Target, the archaeal large ribosomal subunit protein eL19: MKLNVQKKLAGKILGVSPKRIKLDLARLEATGSTIDDLKQSITKQDIRGFISKGVIIAKQKKGISRGRAKKTHIQKTKGRQRGVGNRKGKKNARLPGKDTWMKKIRGQRNLIRMLKDRKYISNRDYWELYAKAKGGFFRSRRHIKVFMEEHDMVKAPAQNK

Starting design, a 63-residue minibinder: GAMAELREFAVEITEQFLREAAEDSPGGVASEEERQAALDEAEDMTPFLFRKVREKLAEEAHQ

Here is the predicted structure of the unmutated complex.
Amino acid sequence: MKLNVQKKLAGKILGVSPKRIKLDLARLEATGSTIDDLKQSITKQDIRGFISKGVIIAKQKKGISRGRAKKTHIQKTKGRQRGVGNRKGKKNARLPGKDTWMKKIRGQRNLIRMLKDRKYISNRDYWELYAKAKGGFFRSRRHIKVFMEEHDMVKAPAQNK
Amino acid sequence: GAMAELREFAVEITEQFLREAAEDSPGGVASEEERQAALDEAEDMTPFLFRKVREKLAEEAHQ
């Protein structure tokens, strides 16, 4: 039984990776629904219904603690942690909003430039997106994606090579 | 071809998002949560690009 579509939709609704989506089959049976009902659910409204019933759960598993330990081990072997231990978390406590804002804008502009360099957007669309990002129009890189989709800015690059 | 180039670009996007997560973190190393968020954004962006490029190529083939 493959529920990949349902997991992807639930992940989009909850803002998490589909890998973190868990289906509570006991709750599914308790609510009177069947696995076939879940399999046939392909709209966001259907998935929201299951989320409200507790059938679809976003796991925030702290298997992260296992992955974090592994990542910390790798960093120790590289010696990358030696010079920066006294700055952990204190830097942004002083000016968190301004630095965070500037880093966010930089990330947005970098994405837009990468798209232009590979010809996935036109130069005209590039400058429009760039100006809007500089002006703070986009809340996130995901917002840029939505904007490009709404305005049909994505192109197939020319295959002239 | 075009889809191979797009696969390479998807890797570039993922690497850039991860690099930025590290640069934004103290010490130049992203926490696991920050890395996963960057991966989630890349996983949201790249299927969109694949879908749109594939659609545009299909439209050109029909015209």
């Amino acid at each position: 039984m493959k529920l990949n579509v349902q997991k992807k939709l639930a992940g989009k609704i909850l803002g998490v990776s589909p890998k973190r989506i868990k289906l509570d089959l006991a709750r599914l049976e308790a609510t009177g629904s069947t696995i076939d009902d879940l399999k046939q659910s392909i709209t966001k409204q259907d998935i929201r219904g299951f989320i409200s019933k507790g059938v679809i759960i976003a796991k925030q598993k702290k298997g992260i603690s296992r992955g974090r330990a592994k990542k910390t081990h790798i960093q120790k072997t590289k010696g990358r942690q030696r010079g920066v231990g006294n700055r952990k978390g204190k830097k942004n406590a002083r000016l968190p909003g301004k630095d965070t804002w500037m880093k966010k804008i930089r990330g947005q502009r970098n994405l837009i430039r990468m798209l232009k360099d590979r010809k996935y957007i036109s130069n005209r669309d590039y400058w429009e997106l760039y100006a809007k990002a500089k002006g703070g129009f986009f809340r996130s890189r995901r917002h840029i994606k939505v904007f490009m989709e709404e305005h049909d800015m994505v192109k197939a690059p020319a295959q002239n090579k | 071809g075009a889809m191979a180039e797009l696969r390479e670009f998807a890797v570039e996007i993922t690497e850039q998002f991860l690099r930025e997560a590290a640069e934004d973190s103290p010490g130049g190393v992203a926490s696991e949560e920050e890395r996963q968020a960057a991966l989630d954004e890349a996983e949201d962006m790249t299927p969109f690009l694949f879908r749109k490029v594939r659609e545009k190529l299909a439209e050109e083939a029909h015209q």

The binder lays two helices against a mostly helical site. There the target offers a largely nonpolar patch (Leu111, Met114, Leu115, Tyr120, Met148, Val154), basic side chains (Lys103, Arg106, Arg118, Arg141, Arg142, Lys145) and the acidic Glu149 and Asp152. All structures and binding effects here are computational predictions, with no experimental measurement behind them. Each mutant is compared with its parent, the best design up to that point.

Problem: How does F9Y+E32D fare? Binder Phe9 rests against target Met114, Leu115, Arg118 and Tyr120, and binder Glu32 against target Ile64.

Solution: It scores below the parent. Tyr9 hydrogen-bonds to the target backbone at Met114 and Leu115 but stops packing against Leu115, Asp32 has no lasting contact, and the pose shifts. A hydroxyl may suit this nonpolar patch poorly, though either replacement could be responsible.

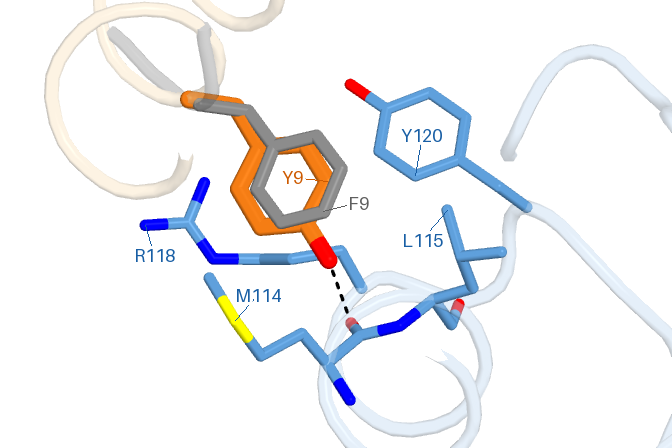
F9Y beside target Met114, Leu115, Arg118 and Tyr120, with the old side chain gray, the new one orange and target residues blue. Each close-up shows one of several predicted models, with close polar atoms joined by dashes; the text counts only contacts that most of the models share.

Problem: Binder Asp44 forms salt bridges with target Arg142 and Lys145, while binder Phe48 lies against target Lys145, Met148, Glu149 and Val154. What does D44S+F48Y do?

Solution: The mutant ranks worse. Ser44 only grazes the basic pair, and Tyr48 loses target Met148. Serine may be too short and tyrosine too polar to preserve the fit.

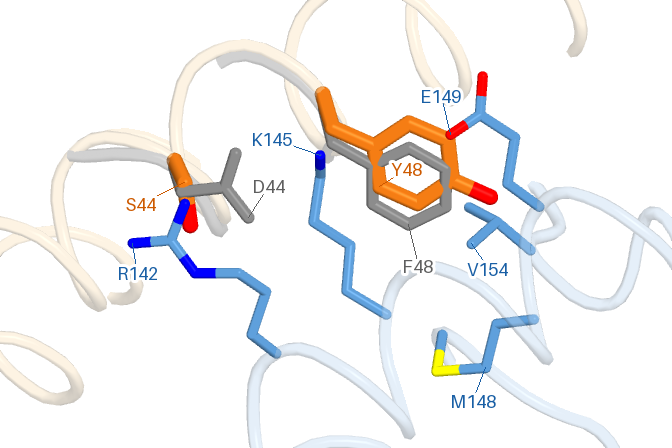
D44S+F48Y with target Arg142, Lys145, Met148, Glu149 and Val154.

Problem: What follows from P26Q+E32F+E43T+D44Q? Binder Pro26 brushes target Lys88, Glu32 touches target Ile64, Glu43 has no stable partner, and Asp44 pairs with target Arg142 and Lys145.

Solution: It is disfavored by the calculation. Gln26 and Phe32 find no regular partner, Thr43 brushes target Ser52, and Gln44 hardly engages the basic pair. Looser contact at position 44 is one plausible cost.

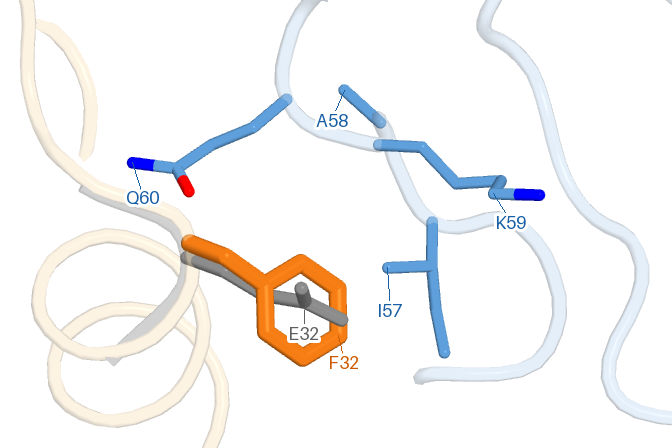
E32F with target Ile57, Ala58, Lys59 and Gln60.

Problem: Binder Leu6 touches target Tyr120, and binder Glu20 hydrogen-bonds to target Asn110 and pairs with Arg141. Binder Asp44 and Phe48 share target Lys145. How does L6P+E20K+D44V+F48L rank?

Solution: It ranks worse, and the binder sits in a different pose. Pro6 and Lys20 hold no contacts, Val44 meets target Leu115, Lys145 and Val154, and Leu48 moves to target Ala156. A proline within a helix and a charge reversal near arginine could each unsettle the original arrangement.

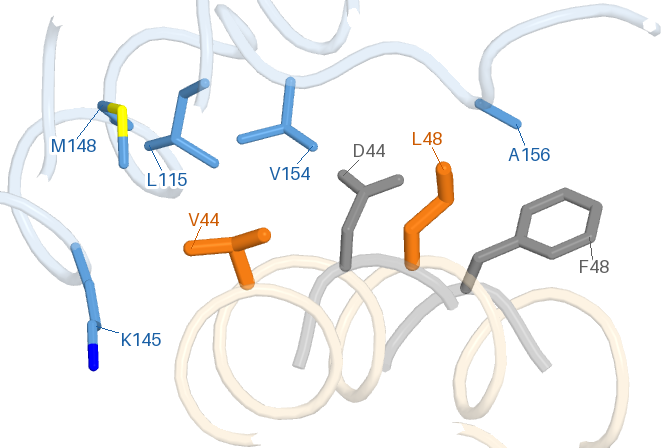
D44V+F48L with target Leu115, Lys145, Met148, Val154 and Ala156.

Problem: What about E5T+E32Q+E41N+F48R? Binder Glu5 skims target Arg118 and Tyr120, Glu32 meets target Ile64, Glu41 pairs with target Arg141, and Phe48 covers the surface around target Met148.

Solution: This mutant scores far below the parent. It cannot be placed reliably, so its contacts are unknown. Putting a positive charge on nonpolar surface beside target Lys145 may contribute, as may removing the acid at binder position 41.

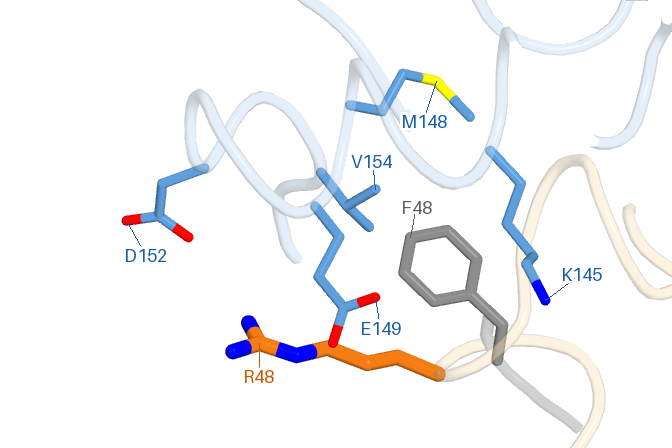
F48R, laid onto the parent's pose, with target Lys145, Met148, Glu149, Asp152 and Val154.

Problem: Binder Glu32 touches target Ile64, and binder Lys52 pairs with target Asp152 while leaning on Val154. How does E32Y+K52Y compare?

Solution: The calculation disfavors it. Tyr32 has no persistent contact, and Tyr52 keeps target Val154 without the salt bridge. The lost charge pair may matter, but the pose also shifts and neither replacement is tested alone.

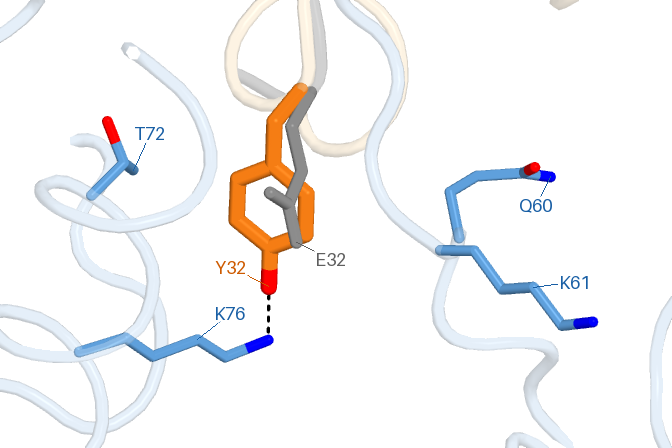
E32Y with target Gln60, Lys61, Thr72 and Lys76.

Problem: What is the effect of P26Y+K56M? Binder Pro26 grazes target Lys88, and binder Lys56 pairs with target Asp152 and lies along Lys155.

Solution: It scores below the parent. Tyr26 has no stable partner, and Met56 touches target Lys155 and Ala156 but cannot pair with Asp152. As the pose shifts, binder Glu23 and Asp24 also lose their bridges to target Arg106, so poorer charge pairing may be the cause.

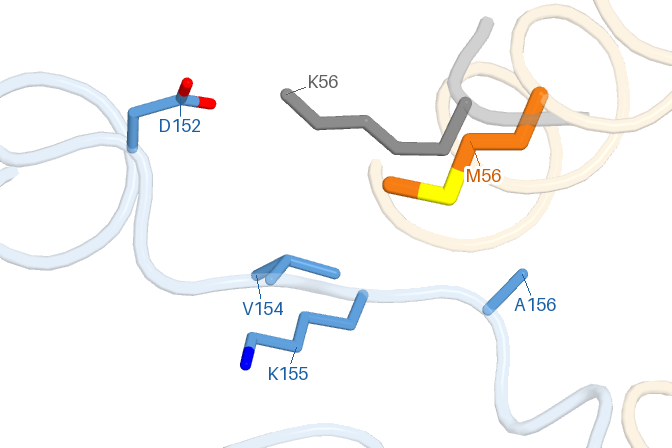
K56M with target Asp152, Val154, Lys155 and Ala156.

Problem: Binder Glu41 pairs with target Arg141, and binder Asp44 with target Arg142 and Lys145. Where does E41K+D44H rank?

Solution: It ranks worse than the parent. Lys41 brings positive charge close to target Arg141, and His44 only skims target Lys145. This basic cluster probably prefers the acids that were removed.

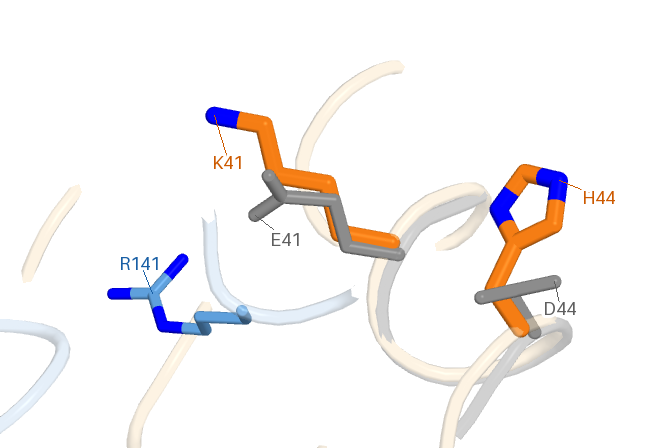
E41K+D44H with target Arg141.

Problem: How does T14R+E20D fare? Binder Thr14 has no regular contact, while Glu20 engages target Asn110 and Arg141.

Solution: It scores about level with the parent, which is retained. Arg14 is likewise unengaged, and Asp20 keeps both the hydrogen bond and the salt bridge, so the shorter acid seems sufficient. Binder Glu32 leaves target Ile64, suggesting that this contact matters little.

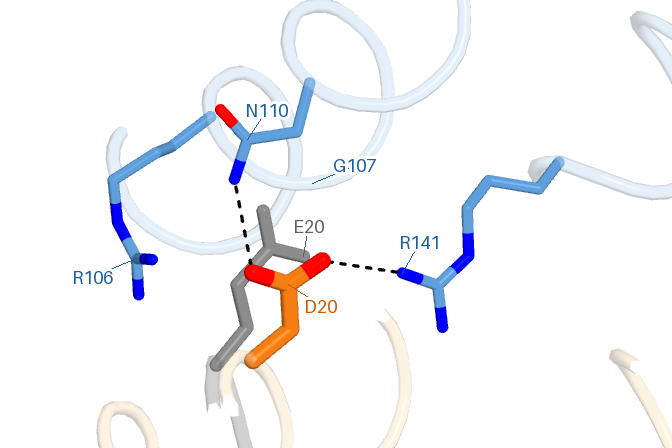
E20D with target Arg106, Gly107, Asn110 and Arg141.

Problem: Binder Phe48 sits against target Lys145, Met148, Glu149 and Val154, and binder Val53 against target Tyr120 and Ala156. What does F48W+V53Y do?

Solution: It is predicted to diminish binding. Both residues keep the old partners, with Trp48 adding a hydrogen bond to target Glu149 and Tyr53 reaching target Pro157. However, the pose shifts and binder Asp44 no longer packs against target Arg142 and Lys145. The larger rings may gain contacts at the expense of the fit nearby.

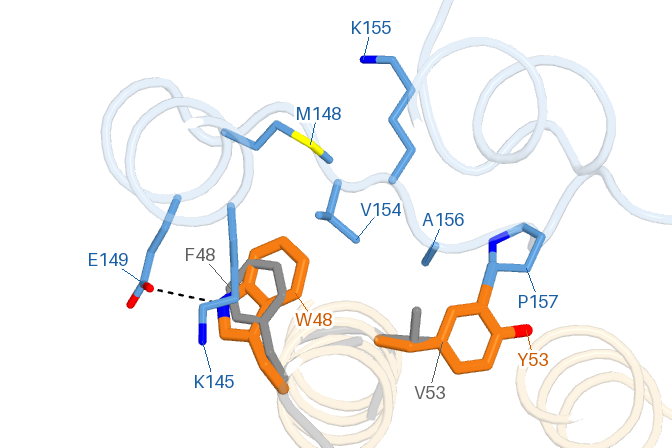
F48W+V53Y with target Lys145, Met148, Glu149, Val154, Ala156 and Pro157.

Problem: What comes of A2P+E60R? Binder Ala2 rests on target Gln159, and binder Glu60 makes slight contact with target Ala156.

Solution: The mutant ranks better and becomes the parent. Arg60 hydrogen-bonds to the target backbone at Ala156 and Pro157, while Pro2 only brushes target Gln159. Arginine's reach and hydrogen-bond donors suit a loop's exposed carbonyls, making it the likelier contributor, although it is not tested alone.

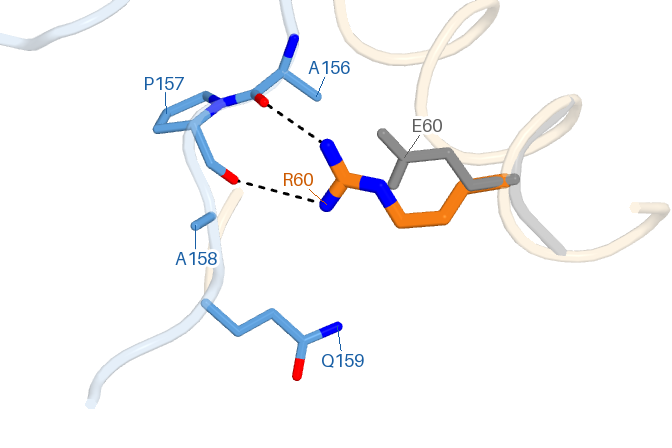
E60R with target Ala156, Pro157, Ala158 and Gln159.

Problem: Binder Pro2 and Arg7 graze target Gln159 and Lys53, respectively. Binder Phe9 occupies the patch at target Met114 and Leu115, and binder Glu12 pairs with target Arg118. How does P2S+R7Y+F9Q+E12Q score?

Solution: It scores far below the parent, and no dependable pose emerges. Losing the aromatic ring and the neighboring acid together plausibly loosens the first helix's hold.

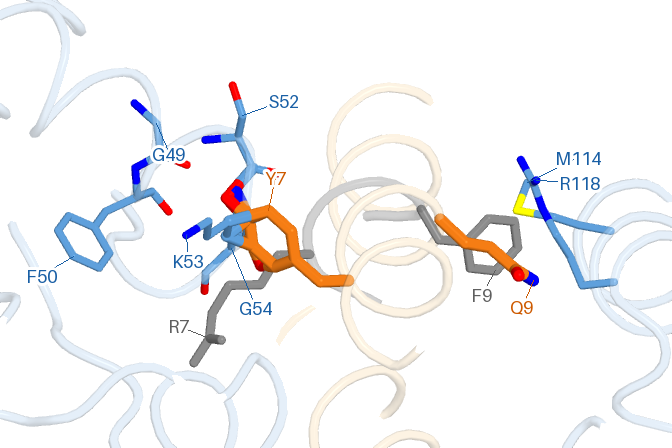
R7Y+F9Q with target Ser52, Lys53, Met114 and Arg118.

Problem: What about F9Q+E12P+D24A+D44N? Binder Phe9 and Glu12 share target Arg118, Asp24 engages target Lys103 and Arg106, and Asp44 pairs with target Arg142 and Lys145.

Solution: The calculation strongly disfavors it and gives no trustworthy placement. F9Q recurs from the previous mutant, which casts suspicion on it, but Pro12 could also disrupt the helix.

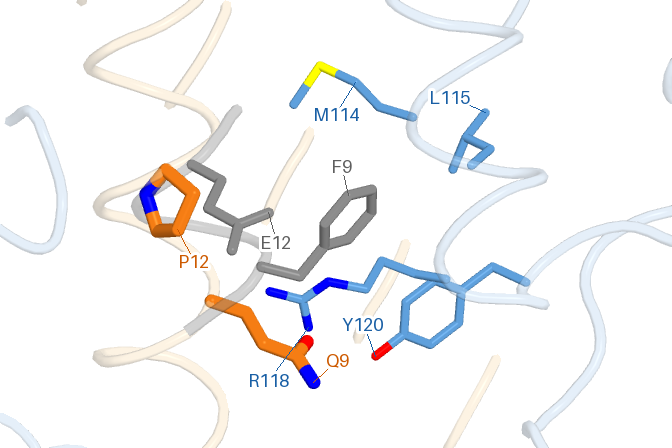
F9Q+E12P, laid onto the parent's pose, with target Met114, Leu115, Arg118 and Tyr120.

Problem: Binder Leu6 lies against target Tyr120, Arg7 skims target Lys53, Glu41 pairs with target Arg141, and Glu43 has no fixed partner. How does L6S+R7L+E41Q+E43L rank?

Solution: It ranks far worse. Ser6 hydrogen-bonds to target Tyr120 and Gln41 to target Arg141, while neither new leucine finds a lasting contact. These hydrogen bonds may be poor substitutes for nonpolar packing and a salt bridge.

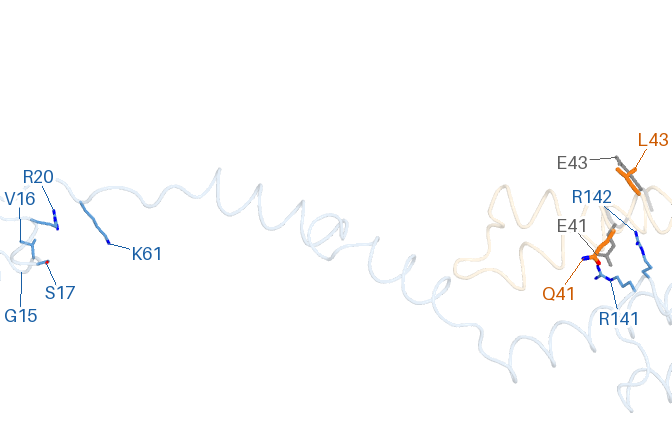
E41Q+E43L with target Arg20, Lys61, Arg141 and Arg142.

Problem: What does G1S+E23R+E41D+P47S do? Binder Gly1 and Pro47 have no regular contacts, Glu23 pairs with target Arg106, and Glu41 with target Arg141.

Solution: It is predicted to boost binding, and all four replacements pass into the new parent. Asp41 bridges to both target Arg141 and Arg142, while the serines remain unengaged. Arg23 sits near the like-charged target Arg106, which also loses its bridge to binder Asp24. The shorter acid at position 41 may outweigh those apparent costs, but its effect is not isolated.

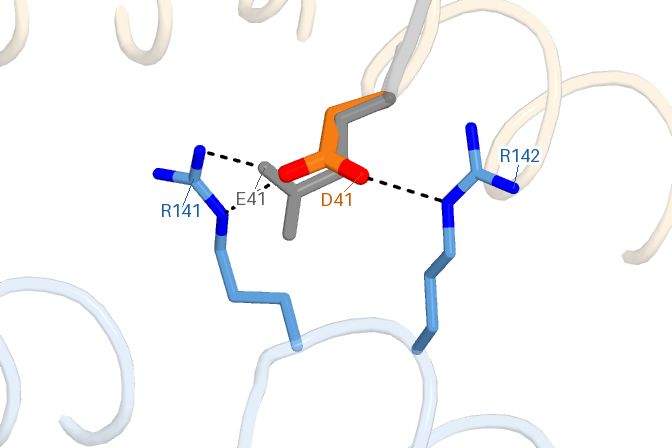
E41D with target Arg141 and Arg142.

Problem: Binder Phe9, Met45, Phe48 and Leu49 together cover target Leu111, Met114, Leu115, Met148 and Val154. How does F9L+M45L+F48M+L49A compare?

Solution: The mutant scores far below the parent, with no reliable pose. All four side chains remain nonpolar, so the patch seems to need particular sizes and shapes as well as hydrophobicity.

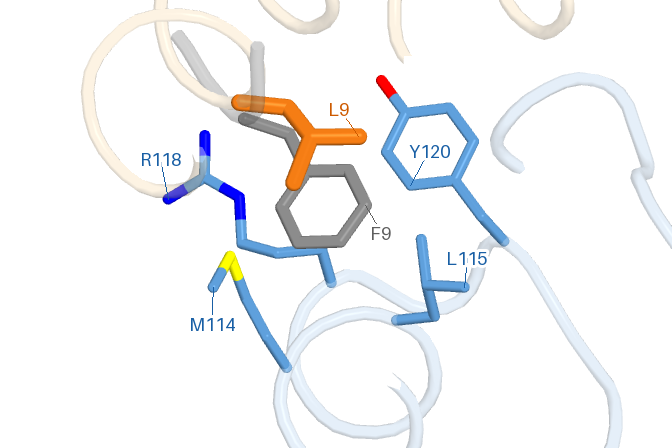
F9L with target Met114, Leu115, Arg118 and Tyr120.

Problem: What follows from E20D+D44N? Binder Glu20 engages target Asn110 and Arg141, and binder Asp44 packs and pairs with target Arg142 and Lys145.

Solution: The ranking is essentially unchanged, and the parent stays. Asp20 preserves its interactions. Asn44 gives up the salt bridges but still lies against both basic residues and hydrogen-bonds to target Lys145. Close fit may count for more than charge here.

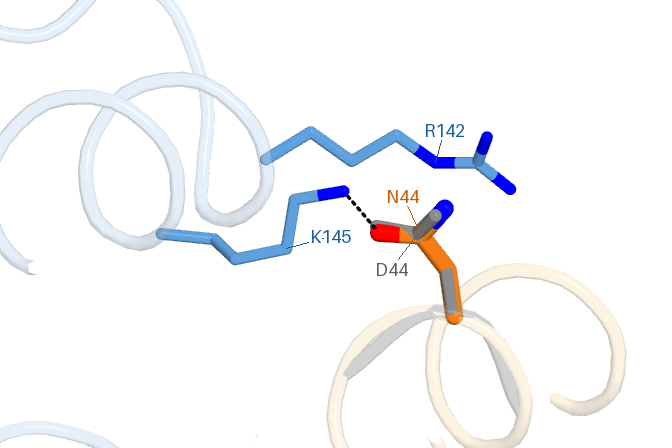
D44N with target Arg142 and Lys145.

Problem: Binder Asp44 bridges to target Arg142 and Lys145, while binder Ala58 has no stable contact. How does D44N+A58E fare?

Solution: It ranks about the same and is not carried forward. Glu58 finds no partner, and Asn44 again rests against the basic pair. This supports the idea that position 44 wants aspartate's shape, which serine, glutamine, valine and histidine lack.

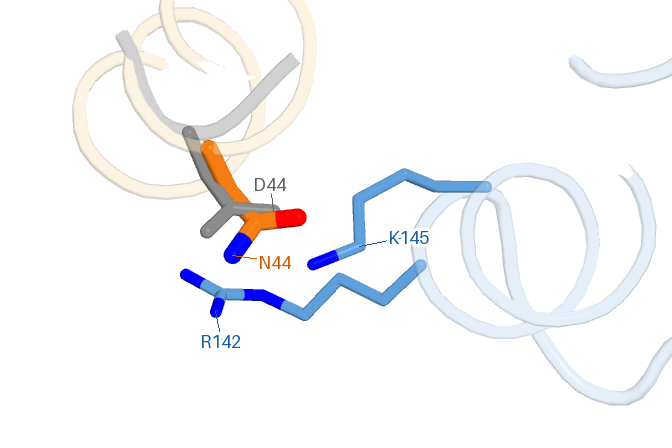
D44N beside target Arg142 and Lys145.

The best design overall is A2P+E60R combined with G1S+E23R+E41D+P47S. It ranks far better than the starting design, and its interface is predicted with confidence.

Final sequence: SPMAELREFAVEITEQFLREAARDSPGGVASEEERQAALDDAEDMTSFLFRKVREKLAERAHQ

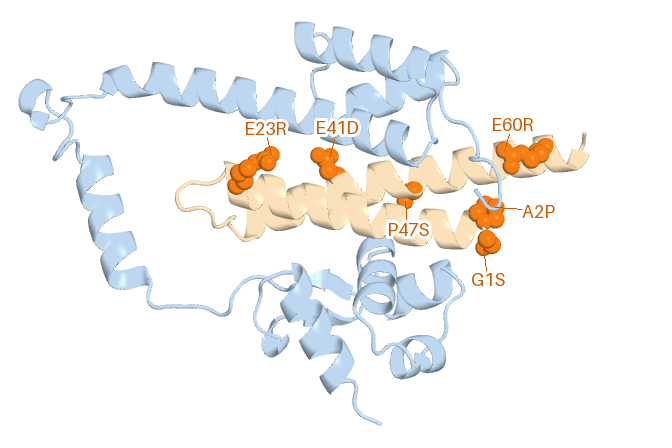
The final complex, with the target pale blue, the binder pale orange and side chains that differ from the start as orange spheres.

The predictions favor a binder with a closely fitted nonpolar center. Binder Phe9 covers target Met114, Leu115 and Tyr120, and binder Phe48 covers target Met148 and Val154, supported by binder Leu6, Phe17, Met45, Leu49 and Val53. Every mutant that replaces either phenylalanine ranks worse, although each carries other replacements too.

Around that center, they favor acids facing the target's arginines: binder Glu12 for Arg118, glutamate or aspartate at binder position 20 for Arg141, and binder Asp41 for Arg141 and Arg142. Binder position 44 accepts aspartate or asparagine. Toward the end of the second helix, the preference is for long basic side chains, with binder Lys56 pairing with target Asp152 and binder Arg60 reaching the target backbone at Ala156 and Pro157.

The predictions argue against shrinking the central side chains, making them polar or enlarging positions 48 and 53 together. They also disfavor mutants with proline at position 6 or 12, or lysine facing target Arg141. The contacts with target Ile64 and Arg106 appear more expendable, since designs that give them up can still rank better.